Q: What surface of the target does this binder cover?

A: It covers a largely hydrophobic face of beta strands, along with a neighbouring loop and a short helix, on a thioesterase superfamily protein from Rhodopirellula.

Q: The target sequence is: MEEAGLYVVVVHIDCRYRASARYDDEIDIVTRIAKITAAKIIHEYEIRRGDEVLVQATVTLAVIDKNGRLQRVPEALLT

The starting design, a 79-residue minibinder, is: MSKAVKAAKNAALKTVEEYGKKLGDKKATKEAEKMVEKMAEEVDKGKKPSPPPEFDAKSQFLQYQVYIIFQLLYHLIYN

The two are predicted to dock like this:
């Protein structure tokens, strides 16, 4: 089977920039998988400065073949 | 390197190692870790992150995690 013929694509981005930061600010970045379906992975990102939320983002990824047809999410991520 | 970029670098490495372990792909993990190091230095110098160049799905999945973390950081501090 030709796994080299599979591609990851971003199918949706929702991003909220709630406040700005400077490059020398002390920030924390937290990521997590919010949901996995057979065809999509929804991943969440949060950037904070102490107790202040600076960014909240949700990104949905899918796996496709060379013809643009949806493929199953890798089994390892489903468990 | 700035505090914000160091935080992004550490979060990206942690994410790559966690997801790379689940995927069971040491090659894809090492390539994504190289991308973290390179992208952290580029963003620290003010360069906008570029989308991942790899073609296999496991590598792209990991590299998209890195790309998204640094893209969010870039917009946050260089906006």
């Amino acid at each position: 089977m030709e796994e080299a013929g599979l591609y990851v694509v971003v199918v949706h981005i929702d991003c909220r920039y709630r406040a700005s930061a400077r490059y020398d600010d002390e920030i924390d970045i937290v990521t997590r998988i919010a949901k996995i379906t057979a065809a999509k992975i929804i991943h969440e990102y949060e950037i904070r400065r102490g107790d202040e939320v600076l960014v909240q983002a949700t990104v949905t990824l899918a796996v496709i073949d060379k013809n643009g047809r949806l493929q199953r999410v890798p089994e390892a991520l489903l468990t | 390197m700035s505090k914000a970029v160091k935080a992004a670098k550490n979060a990206a490495l942690k994410t790559v190692e966690e997801y790379g372990k689940k995927l069971g792909d040491k090659k894809a993990t090492k390539e994504a870790e190289k991308m973290v190091e390179k992208m952290a230095e580029e963003v620290d110098k003010g360069k906008k992150p570029s989308p991942p160049p790899e073609f296999d799905a496991k590598s792209q999945f990991l590299q998209y995690q890195v790309y998204i973390i640094f893209q969010l950081l870039y917009h946050l501090i260089y906006n």

How should I read the results?

A: The structures and every shift in binding are computed, and no experiment has checked them. Each step mutates the binder and is compared with the baseline, the best design so far.

Q: The first step is E17R, in helix 1, where the glutamate has no stable contact with the target. What does reversing its charge do?

A: Predicted affinity is about the same. The arginine finds no lasting partner either, which probably explains why. E17 stays.

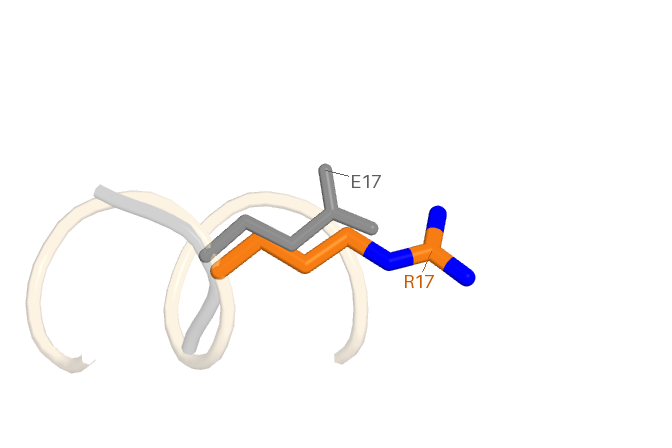
E17R is shown with the old side chain gray and the new one orange; target residues, blue in close-ups, are too distant to appear here. These views use one predicted model apiece and draw its polar contacts as dashes; a bond that most other predictions lack is treated as absent in the text.

Q: Binder I77, in helix 3, rests against target A21 and Y23. What about I77L?

A: There is little change in predicted affinity, so I77 remains. Leucine keeps target A21 but loses Y23, while binder Q60 picks up target Y7.

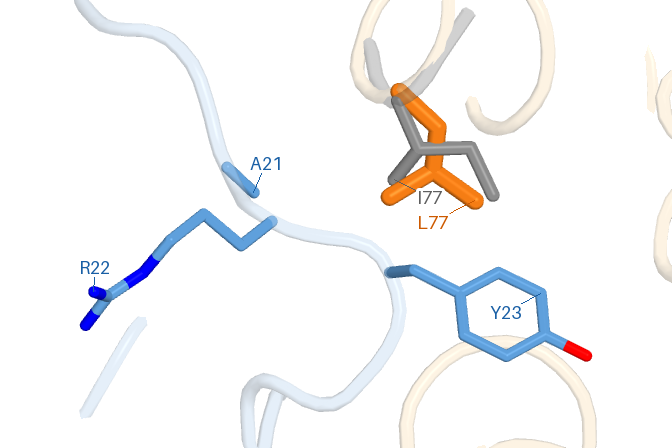
I77L is shown beside target A21, R22 and Y23.

Q: K3E replaces a helix 1 lysine lying against the target's acidic D24 and E26. How does it fare?

A: Predicted affinity holds roughly level, and K3 stays. Glutamate touches the same residues, with its negative charge close to target E26. Water around this loop may soften the repulsion.

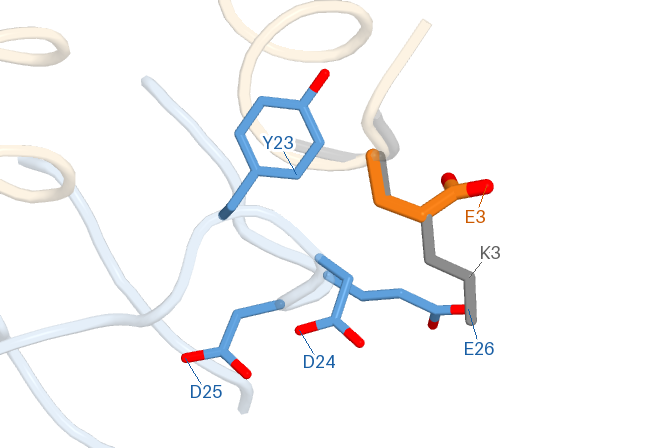
K3E appears with target Y23, D24, D25 and E26.

Q: And L23I, where the helix 1 leucine touches target L77?

A: It leaves predicted affinity about where it is. Isoleucine reaches target L77 too, so the two hydrophobic shapes seem interchangeable here. The baseline keeps L23.

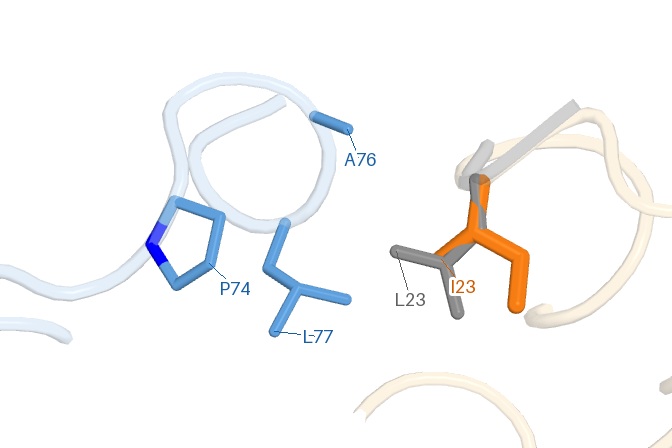
L23I is drawn near target P74, A76 and L77.

Q: Binder A7, also in helix 1, sits against target I27. What does A7T do?

A: Predicted affinity is similar, and A7 is retained. Threonine touches target I27 and I29. Elsewhere, binder L72 and L76 gain target Y17, but the end of helix 3 loses contacts with target S20 and A21, so gains and losses may cancel.

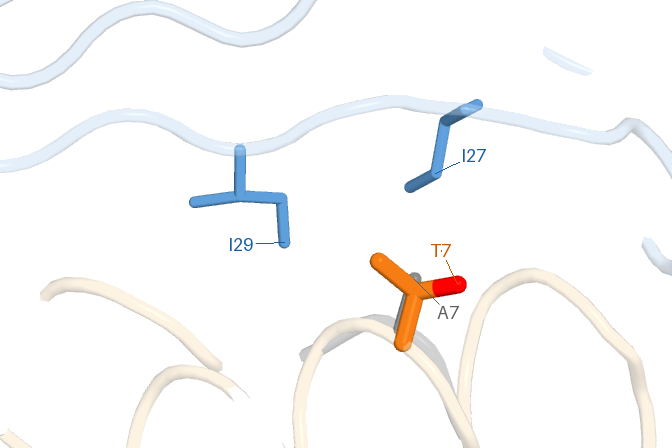
A7T is shown with target I27 and I29.

Q: In helix 3, A57 touches target L6. What happens with A57I?

A: Predicted affinity is higher, and A57I joins the baseline. Isoleucine keeps target L6 and extends to Y7, V8 and L77, probably filling hydrophobic space that alanine leaves open. Binder Q60 also gains a hydrogen bond to the backbone of target L6, and binder L76 reaches target Y17, although binder F61 loses target L61.

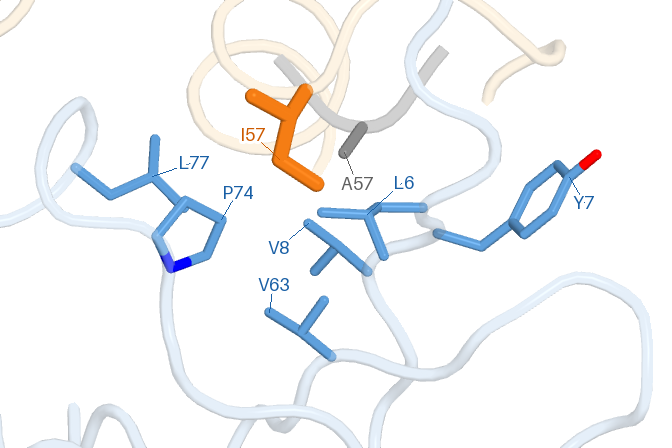
A57I is shown among target L6, Y7, V8, V63, P74 and L77.

Q: Binder Q65, in helix 3, leans on target H43 and hydrogen-bonds to both H43 and Y45. How about Q65H?

A: Predicted affinity is essentially unchanged. Histidine makes the same contacts, including both hydrogen bonds, so it appears to do the same job. Q65 stays.

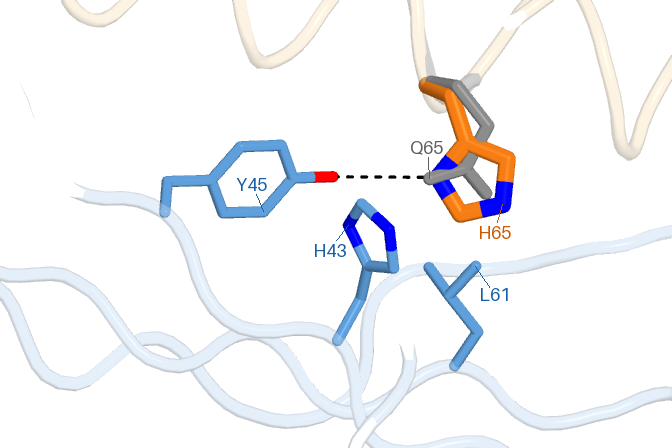
Q65H appears with target H43, Y45 and L61.

Q: A11F enlarges a helix 1 alanine that touches target I29. What is the result?

A: Predicted affinity is lower, so the baseline keeps A11. The ring spreads over target I29, V30 and T31, but binder T15 loses its hydrogen bond to T31, and binder I69 loses touch with it too. The added bulk seems to displace interactions worth more than those it adds.

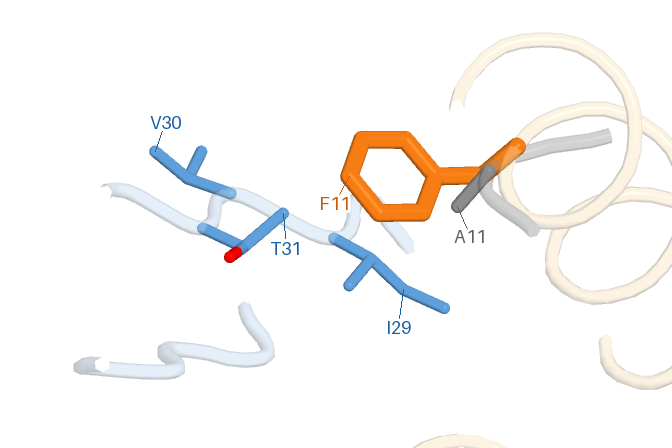
A11F is drawn beside target I29, V30 and T31.

Q: Binder K27, in helix 2, has no persistent target contact. What comes of K27H?

A: No real difference in predicted affinity. Histidine also stays out of the interface, and the mutation is not kept.

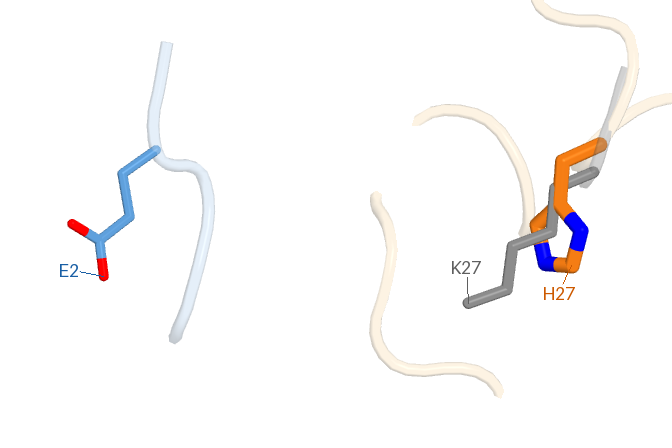
K27H is shown with target E2.

Q: In this baseline, binder K3 touches target D24 and D25, with a backbone hydrogen bond to D24. What about K3V?

A: Predicted affinity is comparable, and lysine remains. Valine touches target D24, D25 and E26 and bonds backbone to backbone with Y23, while binder A4 loses its backbone bond to target D25. One main-chain bond appears to substitute for another.

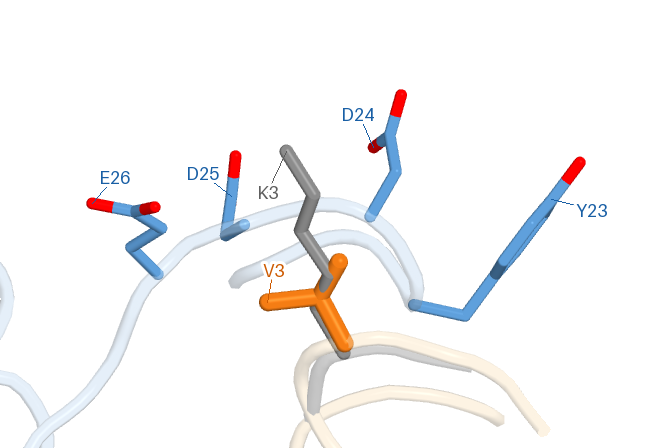
K3V appears alongside target Y23, D24, D25 and E26.

Q: K22S shortens a helix 1 lysine that lies against target T79. Does that matter?

A: Predicted affinity hardly moves. Serine still touches target T79, suggesting that the long charged chain is dispensable, and binder F61 regains target L61. K22 stays.

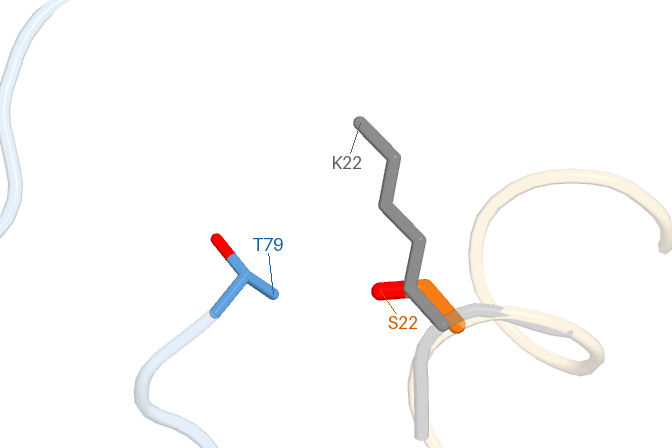
K22S is shown next to target T79.

Q: Binder Y19, in helix 1, rests on target I33. What does Y19K do?

A: This step gives much the same predicted affinity, so Y19 is kept. Lysine still meets target I33, perhaps using its hydrocarbon stem in place of the ring. Binder I77 loses contact with target R22.

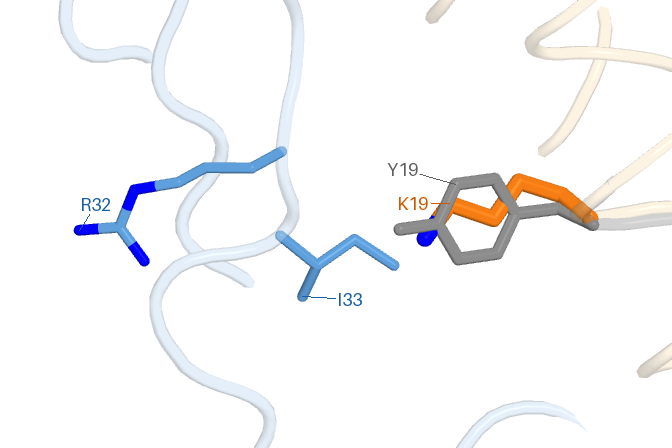
Y19K is drawn with target R32 and I33.

Q: F61Y adds a hydroxyl to a helix 3 ring that touches target I33, I41, H43 and L77. What follows?

A: The mutation gives higher predicted affinity and is carried forward with A57I. Tyrosine keeps target I41, H43 and L77, trades I33 for L61, and hydrogen-bonds to H43. The likely benefit is pairing with a polar histidine while the ring still covers its hydrophobic neighbours.

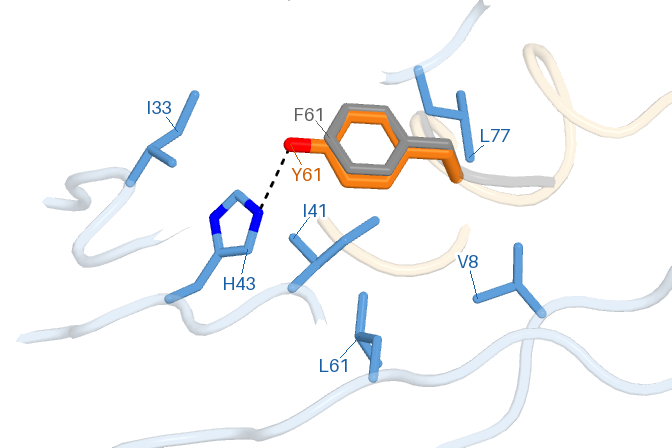
F61Y is shown among target V8, I33, I41, H43, L61 and L77.

Q: Near the end of helix 3, L76 nestles among target Y17, S20, A21, I47, L54 and V55. What about L76Y?

A: Here predicted affinity is lower, and L76 stays. Tyrosine reaches target I27 and hydrogen-bonds to D25, keeping A21, I47 and L54 but losing Y17, S20 and V55. Binder L73 gains target I29, yet binder S2 and A4 lose their hydrogen bonds to target Y23. The longer ring probably fits this pocket poorly and unsettles the binder's N-terminus.

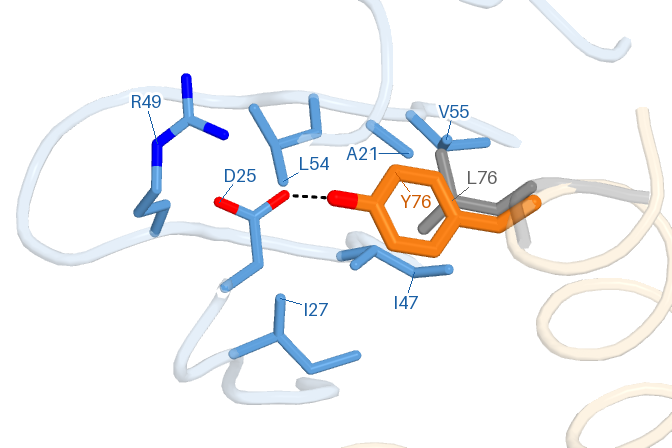
L76Y appears with target A21, D25, I27, I47, R49, L54 and V55.

Q: Q65N shortens the glutamine that bonds to target H43 and Y45. How does that turn out?

A: Predicted affinity is on a par with the baseline, which keeps Q65. Asparagine lies less closely against target H43 but preserves both hydrogen bonds. All three residues tried here make those bonds, which may be why they perform alike.

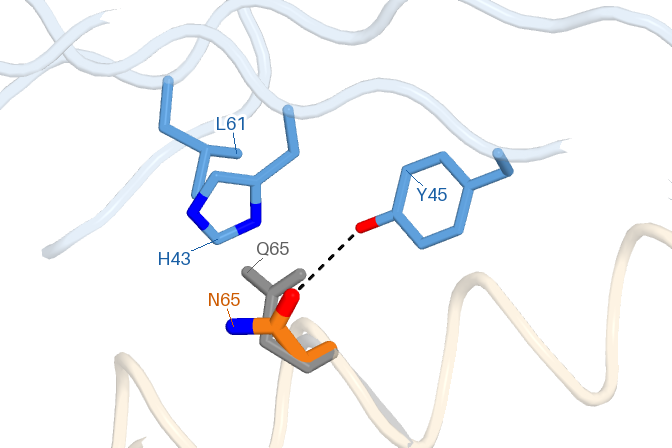
Q65N is shown beside target H43, Y45 and L61.

Q: Binder I57 touches target L6, Y7, V8 and L77. What does trimming it with I57V do?

A: Predicted affinity stays about level, and I57 remains. Valine holds only target L6 and V8. Since alanine misses V8, a branched hydrophobic side chain that reaches it may supply most of the benefit.

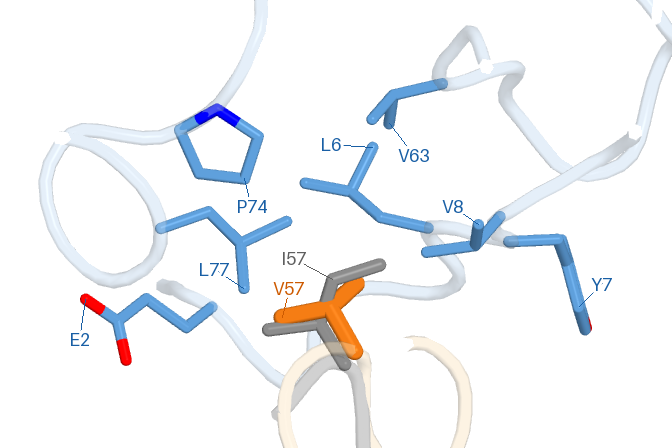
I57V is drawn with target residues including L6, Y7, V8 and L77.

Q: Binder S2, in the N-terminal loop, touches target Y23 and hydrogen-bonds to its backbone. And S2N?

A: Little happens to predicted affinity. Asparagine keeps the contact without the hydrogen bond, suggesting that this bond alone contributes little. S2 stays.

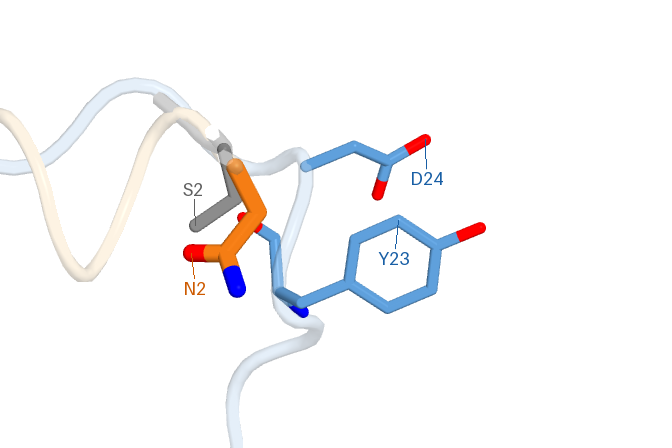
S2N appears near target Y23 and D24.

Q: Binder I77 now lies along target A21, R22 and Y23. What about I77V?

A: Predicted affinity is nearly the same, so isoleucine is retained. Valine gives up target A21 and keeps the other two. Together with I77L, this suggests that the loop accepts several aliphatic shapes.

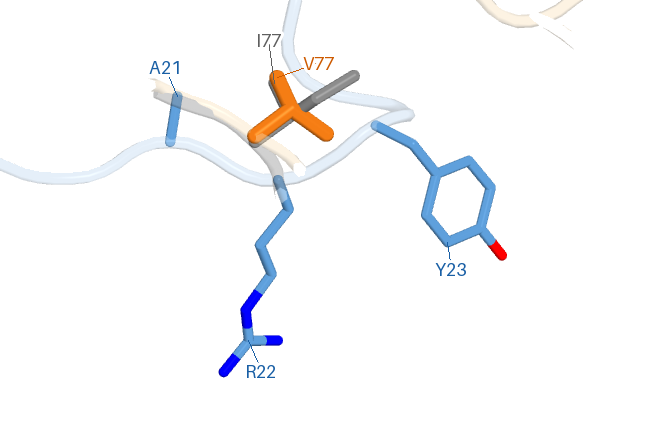
I77V is shown with target A21, R22 and Y23.

Q: T15D puts a charge on helix 1, where threonine hydrogen-bonds to target T31. What is the effect?

A: With aspartate, predicted affinity is higher, and T15D enters the baseline. It keeps the hydrogen bond and also nestles against target T31. Binder Q65 shifts its close contact from target H43 to Y45, and binder Y19 loses a hydrogen bond to the backbone of target I33. A carboxylate may accept a stronger hydrogen bond, but the contacts do not fully explain the gain.

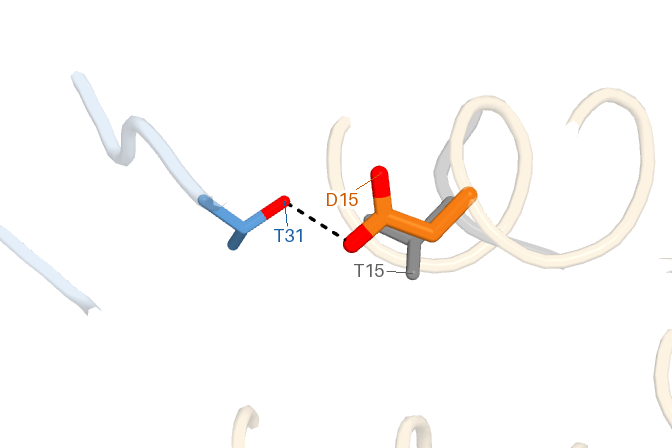
T15D is drawn beside target T31.

Q: Which design is best overall?

A: It is T15D+A57I+F61Y, with far higher predicted affinity than the start and a confidently modelled interface. Its sequence is: MSKAVKAAKNAALKDVEEYGKKLGDKKATKEAEKMVEKMAEEVDKGKKPSPPPEFDIKSQYLQYQVYIIFQLLYHLIYN

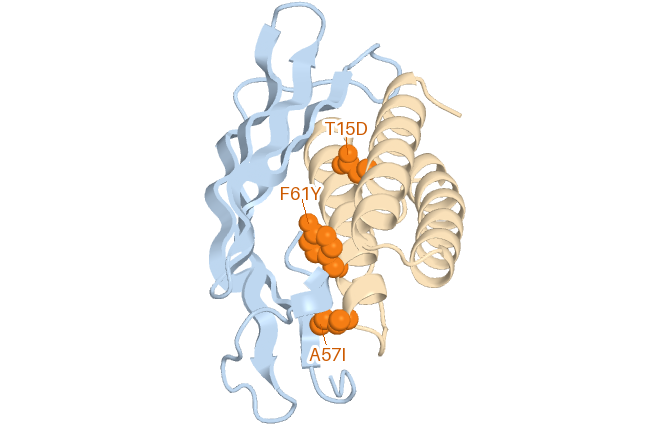
The whole final complex is shown with the target pale blue, the binder pale orange and the side chains of T15D+A57I+F61Y as orange spheres.

Q: So what does this target want from a binder?

A: The predictions favor a mostly hydrophobic helix 3 laid against the strands, with polar groups where the target offers partners. Binder position 57 suits a branched hydrophobe, isoleucine or valine, reaching target L6 and V8. Position 61 suits tyrosine, bonding to target H43. Position 65 accepts glutamine, histidine or asparagine, each bridging target H43 and Y45, and position 76 prefers leucine to tyrosine in the pocket by target I47, L54 and V55. Binder Q60, Y64, I68, I69 and L72 also line the interface, though no step tests them.

On helix 1, the predictions favor aspartate at 15, facing target T31, and a small alanine at 11. Binder positions 2, 3, 7, 19, 22, 23 and 77 tolerate the substitutions tried without benefit, as do 17 and 27 outside the interface. The thing to avoid is aromatic bulk at 11 or 76, where new contacts come at the expense of existing ones and predicted affinity is lower.